Engineer: An arginine juts from a helix at the edge of our site, beside a stretch of strands and loops. The target is an ACT domain-containing protein from a Planctomycetota bacterium, and the binder is a helical minibinder of 94 residues.

Target: MMEKRTQLSIAMENAPGQLGRLCRVLTQADVNIRGMCVSDATDVSVIRVLVSDTPAAEQALRQAGFAFTLQEVLVVTLDDRPGALEDLAVRLGQAGVNVHYLYGAANGAEGKAQLVLRVSDVETASEILSD

Starting binder: SAEKQFQEFLEGLIPLAAMFSVLVKFIKTVEDAEKLKKEVEKAIKETKKIVPIVLEAVKGMPNAQTDLINVKNFVIRMLKKSIRKIEEIKKALQ

Predicted starting complex, target first:
């Protein structure tokens, strides 16, 4: 249970109110955030988001003058149980695929966990995770 | 692909601003401040030089031009903020 998606990475000054400003732009574009990760505690923060409508988010952020970049990521649904992430990590490592980072995504599925992965080799990871 | 290379280029610019915001925290002397300021000014100059070249390379891609300009504006703004912080620290050390 795996899907290739485009992640947005938004660069913002690390200051009060900046997350709210980002969220307002997405709300006004009728875009839901499905997953989010904020990195770096410097004066610059990078906010990684998985959204419901990537083209709409891109247009809204572009029009609002945000600095953003795009990355291909994998969205993986796992059983929410001990060892599920370990199994995934071992399989990726044995195939020589590095996980640069991961974060959780919202899902409604009972007993499931949804993760967003940024990996070194999306094609190899995709083949491994297709079951 | 050209799009993947462009996104990698953009992604690579952002850490430049972040790095200098960290280095500012290690200034201990006026000499440190002056050296770091020169490095930040060099980074601003180099960013301003490369952006027109990349803009020409992506001229047929209007979204790419806007995205590059927005990233450049952010990076330059944060580098200039680092310069202001360096000057404040230098003044306090004198």
């Amino acid at each position: 249970m795996m899907e290739k998606r485009t992640q947005l990475s938004i660069a913002m000054e690390n200051a009060p109110g900046q997350l709210g400003r980002l969220c307002r732009v997405l709300t006004q574009a009728d875009v839901n955030i499905r997953g989010m990760c904020v990195s770096d505690a410097t004066d610059v923060s990078v906010i990684r988001v998985l959204v419901s409508d990537t083209p709409a988010a891109e247009q809204a952020l572009r029009q609002a003058g945000f600095a953003f970049t795009l990355q291909e990521v994998l969205v993986v649904t796992l059983d929410d149980r001990p060892g599920a992430l370990e199994d995934l990590a071992v399989r990726l490592g044995q195939a020589g695929v590095n996980v640069h980072y991961l974060y959780g995504a919202a899902n409604g599925a009972e007993g499931k966990a949804q993760l967003v992965l940024r990996v070194s080799d999306v094609e190899t990871a995709s083949e491994i995770l297709s079951d | 692909s050209a799009e993947k290379q462009f996104q990698e280029f953009l992604e690579g610019l952002i850490p430049l601003a972040a790095m200098f915001s960290v280095l500012v925290k290690f200034i201990k002397t006026v000499e440190d401040a002056e050296k770091l300021k020169k490095e930040v000014e060099k980074a601003i100059k180099e960013t301003k030089k490369i952006v027109p070249i990349v803009l020409e390379a992506v001229k047929g891609m209007p979204n790419a031009q806007t995205d590059l300009i927005n990233v450049k504006n952010f990076v330059i703004r944060m580098l200039k903020k680092s310069i202001r912080k360096i000057e404040e620290i230098k003044k306090a050390l004198q």

Analyst: All the structures and binding effects here are model predictions, and experiments might show otherwise.

Engineer: The first step is Ala57Glu, in the binder's second helix, where alanine has no lasting target contact. How does it alter the interaction?

Analyst: The predicted interaction is unaltered. Glutamate makes no lasting contact either, so we keep the starting design.

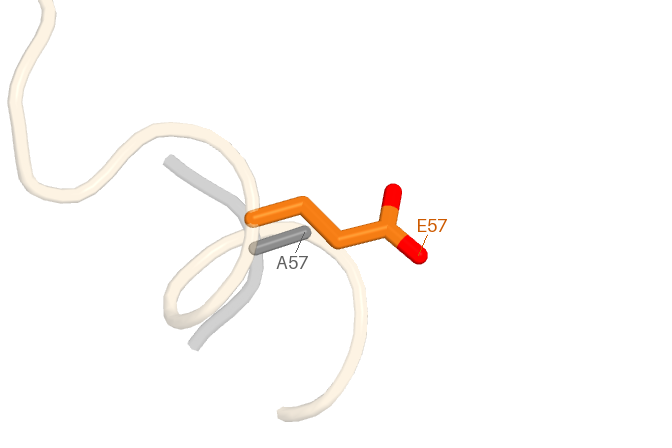
Ala57Glu, with the old side chain gray and the new one orange; target residues, blue in these close-ups, are too distant to appear. Here and below, any dashes link polar atoms that lie close in one sampled model; only those that persist from model to model count as bonds in the text.

Engineer: The binder's Glu11, in the first helix, lies against the target's Gln71 and forms a salt bridge with its Arg118. Lys85, in the third helix, pairs with the target's Asp43. Does Glu11Asp/Lys85Tyr make a stronger partner?

Analyst: No, an equivalent one in the model, so it isn't kept. Aspartate hydrogen-bonds to the target's Thr69 and Gln71, while tyrosine only grazes Asp43. Both salt bridges may be dispensable, or the new bonds may compensate.

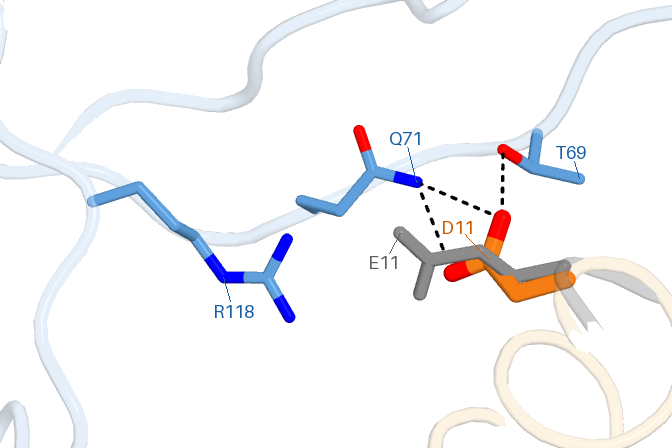
Glu11Asp with the target's Thr69, Gln71 and Arg118.

Engineer: The binder's Gln7 rests on the target's Leu70 and hydrogen-bonds to its backbone, and Lys81 pairs with the target's Glu13. Does Gln7Ile/Lys81Tyr hurt binding?

Analyst: Yes, predicted binding suffers. Isoleucine makes no steady contact, tyrosine lies against Asp43 instead of Glu13, and the Arg118 bridge goes. The lost polar bonds probably matter, but this step can't divide the blame.

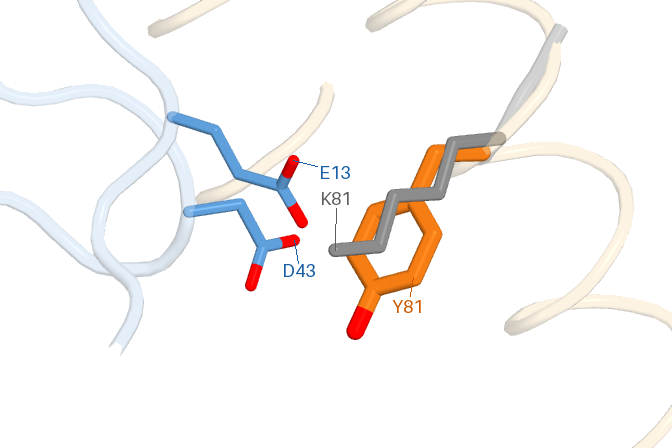
Lys81Tyr with the target's Glu13 and Asp43.

Engineer: What does Gln7Asn/Leu10Phe do? Gln7 has that backbone bond, and the binder's Leu10 sits against Thr69.

Analyst: It diminishes the computed interaction. Phenylalanine still meets Thr69, but asparagine hardly reaches Leu70, and the Arg118 bridge is lost. An amide one carbon shorter may be too short, though the bulky ring could contribute.

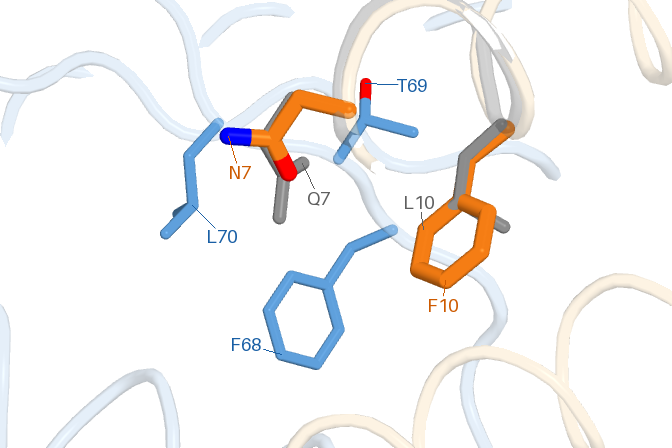
Gln7Asn/Leu10Phe with the target's Phe68, Thr69 and Leu70.

Engineer: Pro15, in the binder's first helix, has no steady target contact. Does Pro15Asn give a stronger partner?

Analyst: Yes, a stronger one by prediction, and it becomes the running best. Asparagine has no steady contact either, but the binder's Ser21 gains a hydrogen bond to the target's Ala41 backbone, Val22 shifts from Thr42 to Ala41, and Lys25 reaches Thr42. Proline disrupts helical hydrogen bonding, so removing it may let the helix settle against that target loop.

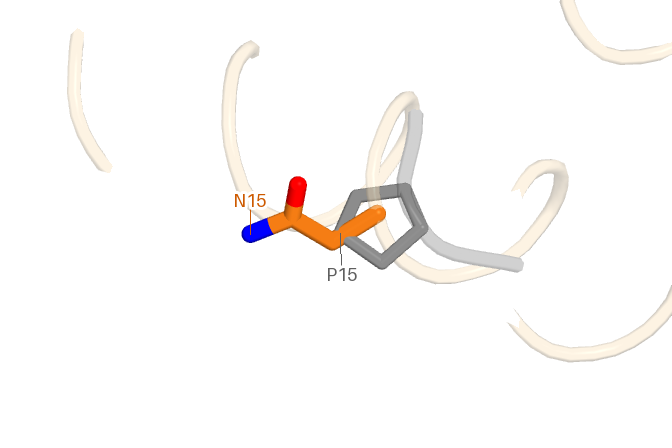
Pro15Asn, with no target residue near enough to show.

Engineer: The binder's Val71, in the third helix, sits against the target's Ala67. Is Val71Tyr harmful?

Analyst: Yes, predicted binding falls sharply. Tyrosine keeps Ala67 and hydrogen-bonds to the backbone of the target's Phe68 and Thr69, but the first helix loses its bonds to Arg118 and Ala41. The large ring probably displaces the binder, costing more than it adds.

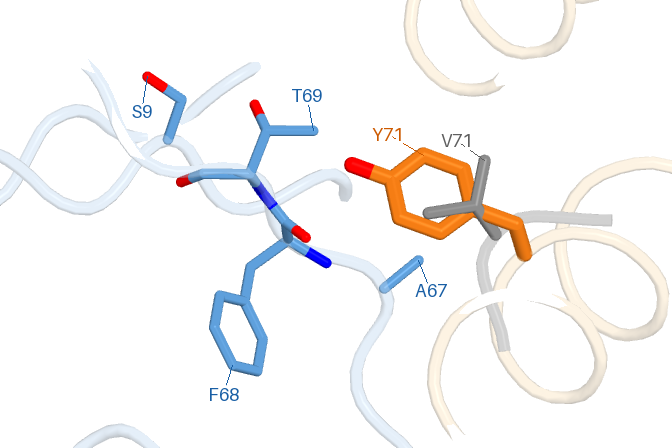
Val71Tyr with the target's Ser9, Ala67, Phe68 and Thr69.

Engineer: The binder's Lys25 touches Thr42, and Lys81 now pairs with both Glu13 and Asp43. How does Lys25Met/Lys81Val affect the interaction?

Analyst: The modelled interaction stays level, and Pro15Asn remains our only change. Methionine keeps the Thr42 contact, while valine just brushes Asp43. The lysine's salt bridges seem to add little, perhaps because water competes for those charges.

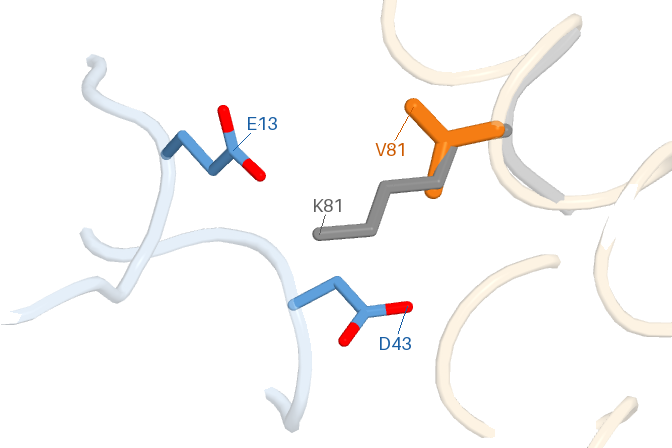
Lys81Val with the target's Glu13 and Asp43.

Engineer: The binder's Phe74 covers the target's Ala11, Met12, Val44 and Ala67. Does Phe74Arg make a stronger partner?

Analyst: No, a far weaker one is predicted. Arginine retains only Met12 and Ala67, and the binder's Ala18 comes off Val44. A flexible, charged chain is presumably a poor substitute for a ring on this nonpolar patch.

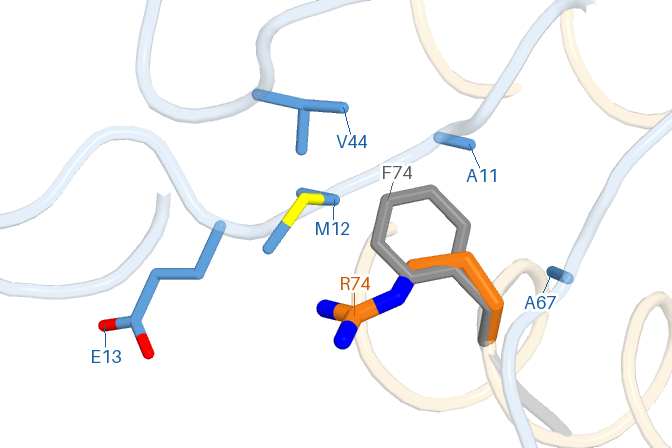
Phe74Arg with the target's Ala11, Met12, Glu13, Val44 and Ala67.

Engineer: Lys85 leans on Asp43 and forms a salt bridge with it. Does Lys85Leu hurt?

Analyst: No, computed binding is essentially unchanged, and lysine stays. Leucine scarcely meets Asp43, and the Ala41 contacts slip. As with tyrosine here, the salt bridge appears optional.

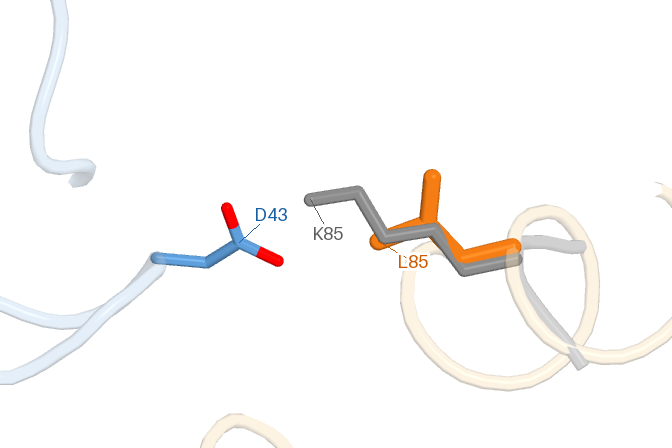
Lys85Leu with the target's Asp43.

Engineer: The binder's Ser21 hydrogen-bonds to the backbone of Ala41 and Asp43. What is the effect of Ser21Tyr?

Analyst: The predicted interaction is diminished. Tyrosine spreads over Thr42, Asp43 and Val44 without either bond, and Lys81 loses Asp43. A small hydroxyl side chain seems to fit this loop better than a bulky one.

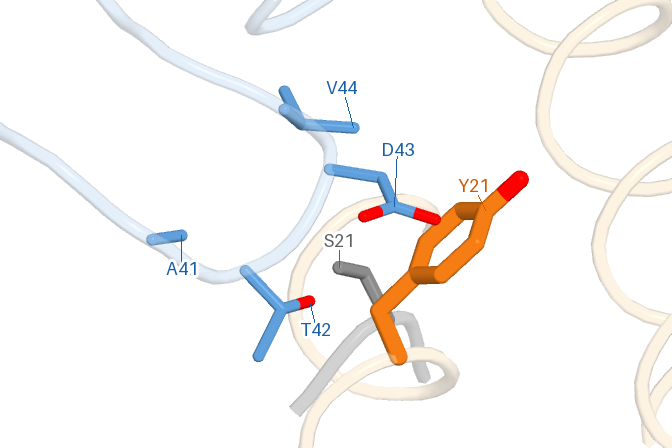
Ser21Tyr with the target's Ala41, Thr42, Asp43 and Val44.

Engineer: Leu10 touches Thr69, and the binder's Met78 lies across Glu13, Asp43 and Val44. Does Leu10Thr/Met78Tyr beat the running best?

Analyst: No, it is a much weaker partner in the model. Threonine nearly loses Thr69. Tyrosine keeps methionine's contacts and hydrogen-bonds to Glu13, but the Ser21 bond to Ala41 and the Lys81 bridge to Asp43 vanish. Lost packing, crowding by the ring, or both could be responsible.

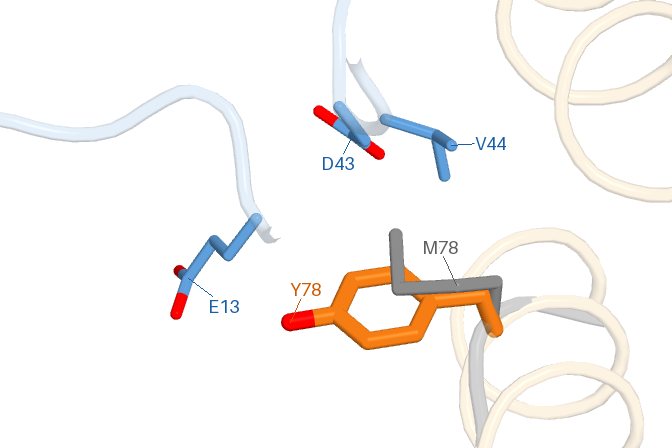
Met78Tyr with the target's Glu13, Asp43 and Val44.

Engineer: With methionine beside those two acids and Val44, does Met78Lys hurt?

Analyst: Yes, it is expected to weaken binding. Lysine pairs with Glu13 and still touches Val44, but leaves Asp43, and the Ala41 contacts go. A salt bridge apparently doesn't repay putting a charge next to nonpolar Val44.

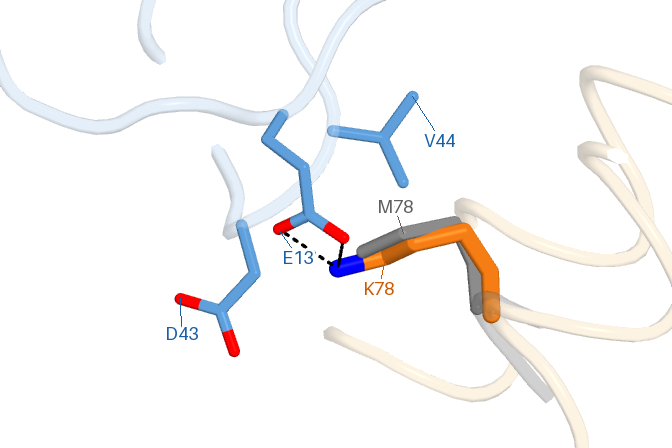
Met78Lys with the target's Glu13, Asp43 and Val44.

Engineer: And how does Met78Ile, replacing the same methionine, alter the interaction?

Analyst: The prediction is about the same, so methionine stays. Isoleucine touches Glu13 and Val44 and, like lysine, misses Asp43. That suggests nonpolar character matters more here than reaching Asp43.

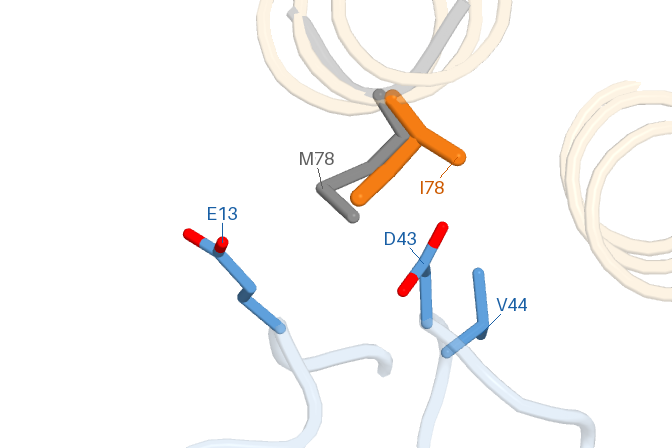
Met78Ile with the target's Glu13, Asp43 and Val44.

Engineer: The binder's Phe26 has no steady target contact. Its Asn70 rests on the target's Gly65 and Phe66 and hydrogen-bonds to the Phe66 backbone. Is Phe26Lys/Asn70His a stronger partner?

Analyst: Yes, it is predicted to be stronger, and both changes join Pro15Asn in the running best. Histidine keeps asparagine's contacts and also lies against the target's helical arginine, Arg62. Lysine stays off the target. The added packing could help, as could replacing a possibly exposed phenylalanine, but neither change is tested alone.

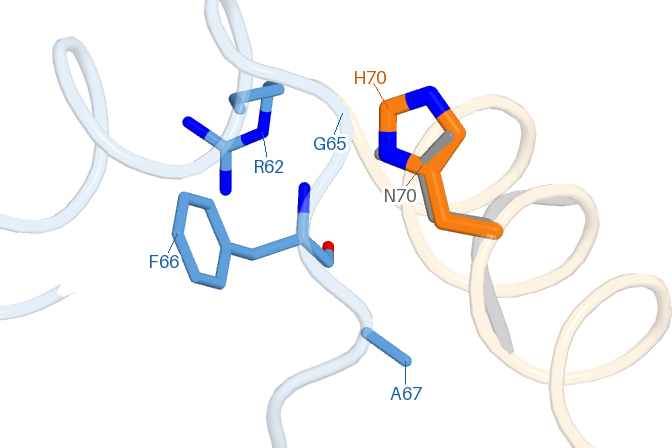
Asn70His with the target's Arg62, Gly65, Phe66 and Ala67.

Engineer: Asn63, in a binder loop, touches Arg62. Does Asn63Gln do any harm?

Analyst: No, modelled binding holds steady, and the change isn't adopted. Glutamine touches Arg62 too, so either amide seems to serve.

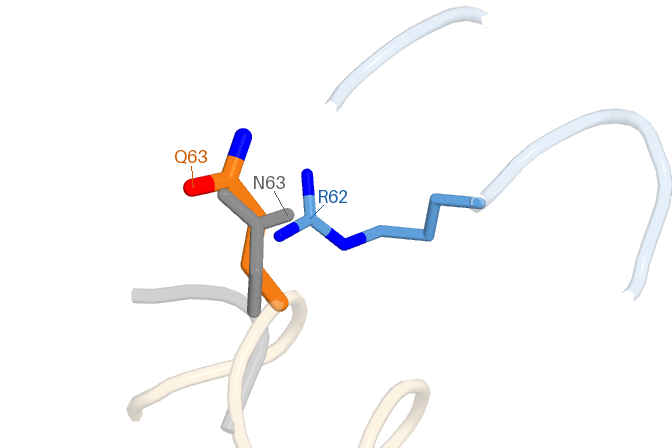
Asn63Gln with the target's Arg62.

Engineer: Phe74 still covers Ala11, Met12, Val44 and Ala67. What does Phe74Met do?

Analyst: It weakens the predicted interaction. Methionine reaches the same residues, though the first helix loses Ala41. Taken with the arginine result, this suggests the patch wants a broad, rigid ring as well as nonpolar chemistry.

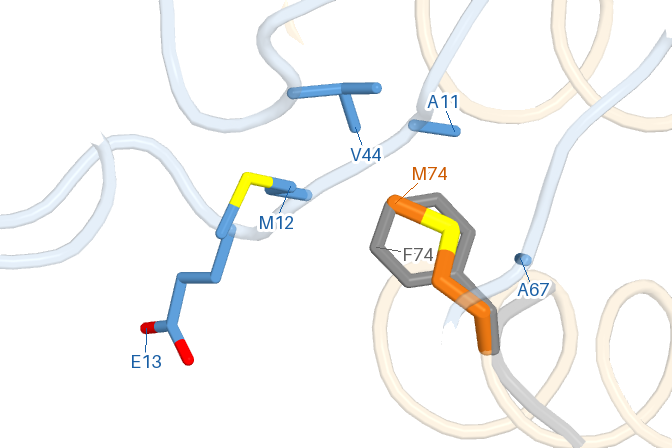
Phe74Met with the target's Ala11, Met12, Glu13, Val44 and Ala67.

Engineer: Leu10 sits against Thr69, and Glu11 pairs with Arg118. Does Leu10Glu/Glu11Ile give a stronger partner?

Analyst: No, a weaker one, as computed. The new glutamate hydrogen-bonds to Thr69, and isoleucine touches Thr69 and Gln71. The Arg118 bridge goes, along with Gln7's backbone bond to Leu70 and Ser21's to Asp43. Since losing that bridge is tolerated in Glu11Asp/Lys85Tyr, the backbone bonds may be the greater loss.

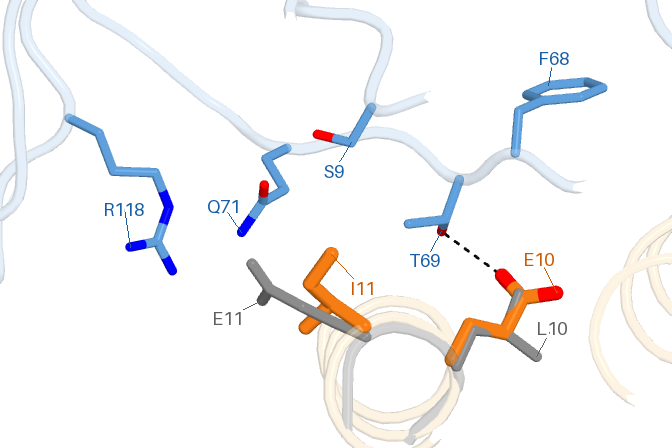
Leu10Glu/Glu11Ile with the target's Ser9, Phe68, Thr69, Gln71 and Arg118.

Engineer: The binder's His70 touches Arg62, Gly65 and Phe66, with a bond to the Phe66 backbone. Does His70Glu hurt?

Analyst: No, predicted binding is about equal, and histidine stays. Glutamate touches Gly65 and Ala67, with no backbone bond and no bridge to Arg62. The contacts don't explain this tolerance, and it casts doubt on crediting histidine for the earlier gain.

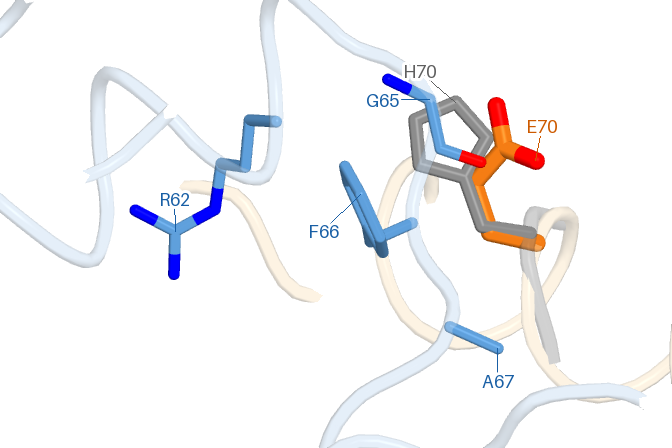
His70Glu with the target's Arg62, Gly65, Phe66 and Ala67.

Engineer: Gln7 still rests on Leu70 and bonds to its backbone. How does Gln7Val alter the interaction?

Analyst: The modelled interaction is diminished. Valine only skims Thr69, Leu70 and Gln71, and the Arg118 bridge and Ser21's backbone bonds disappear. This change stands alone and agrees with the isoleucine and asparagine steps, so glutamine's long polar reach probably anchors the helix.

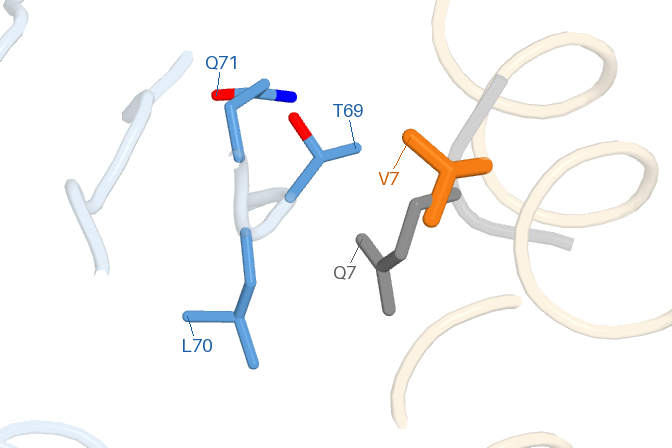
Gln7Val with the target's Thr69, Leu70 and Gln71.

Engineer: Which design is best overall?

Analyst: The one carrying Pro15Asn/Phe26Lys/Asn70His. It is predicted to bind far better than the start, with a confidently modelled interface.

Final binder: SAEKQFQEFLEGLINLAAMFSVLVKKIKTVEDAEKLKKEVEKAIKETKKIVPIVLEAVKGMPNAQTDLIHVKNFVIRMLKKSIRKIEEIKKALQ

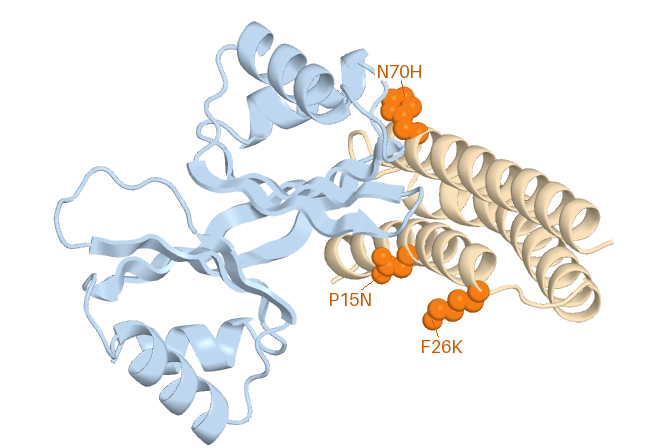
The final complex, with the target pale blue, the binder pale orange and the side chains changed by Pro15Asn/Phe26Lys/Asn70His as orange spheres.

Engineer: So what does this target want from a binder?

Analyst: The predictions favor a nonpolar center flanked by hydrogen bonds to the target's backbone. At the center, that means phenylalanine at binder position 74 over the target's Ala11, Met12, Val44 and Ala67, compact valine at 71, and methionine or isoleucine at 78. On the flanks, it means glutamine at 7 for Leu70 and serine at 21 for the loop from Ala41 to Asp43. Leucine at 10 is the cautious choice, since its replacements all fare worse, though always alongside another change.

They also favor asparagine over proline at 15, and lysine at 26 together with histidine or glutamate at 70. The salt bridges from 81 and 85 look negotiable. The things to avoid are charge at 74 or 78, tyrosine at 21 or 71, and shorter side chains at 7.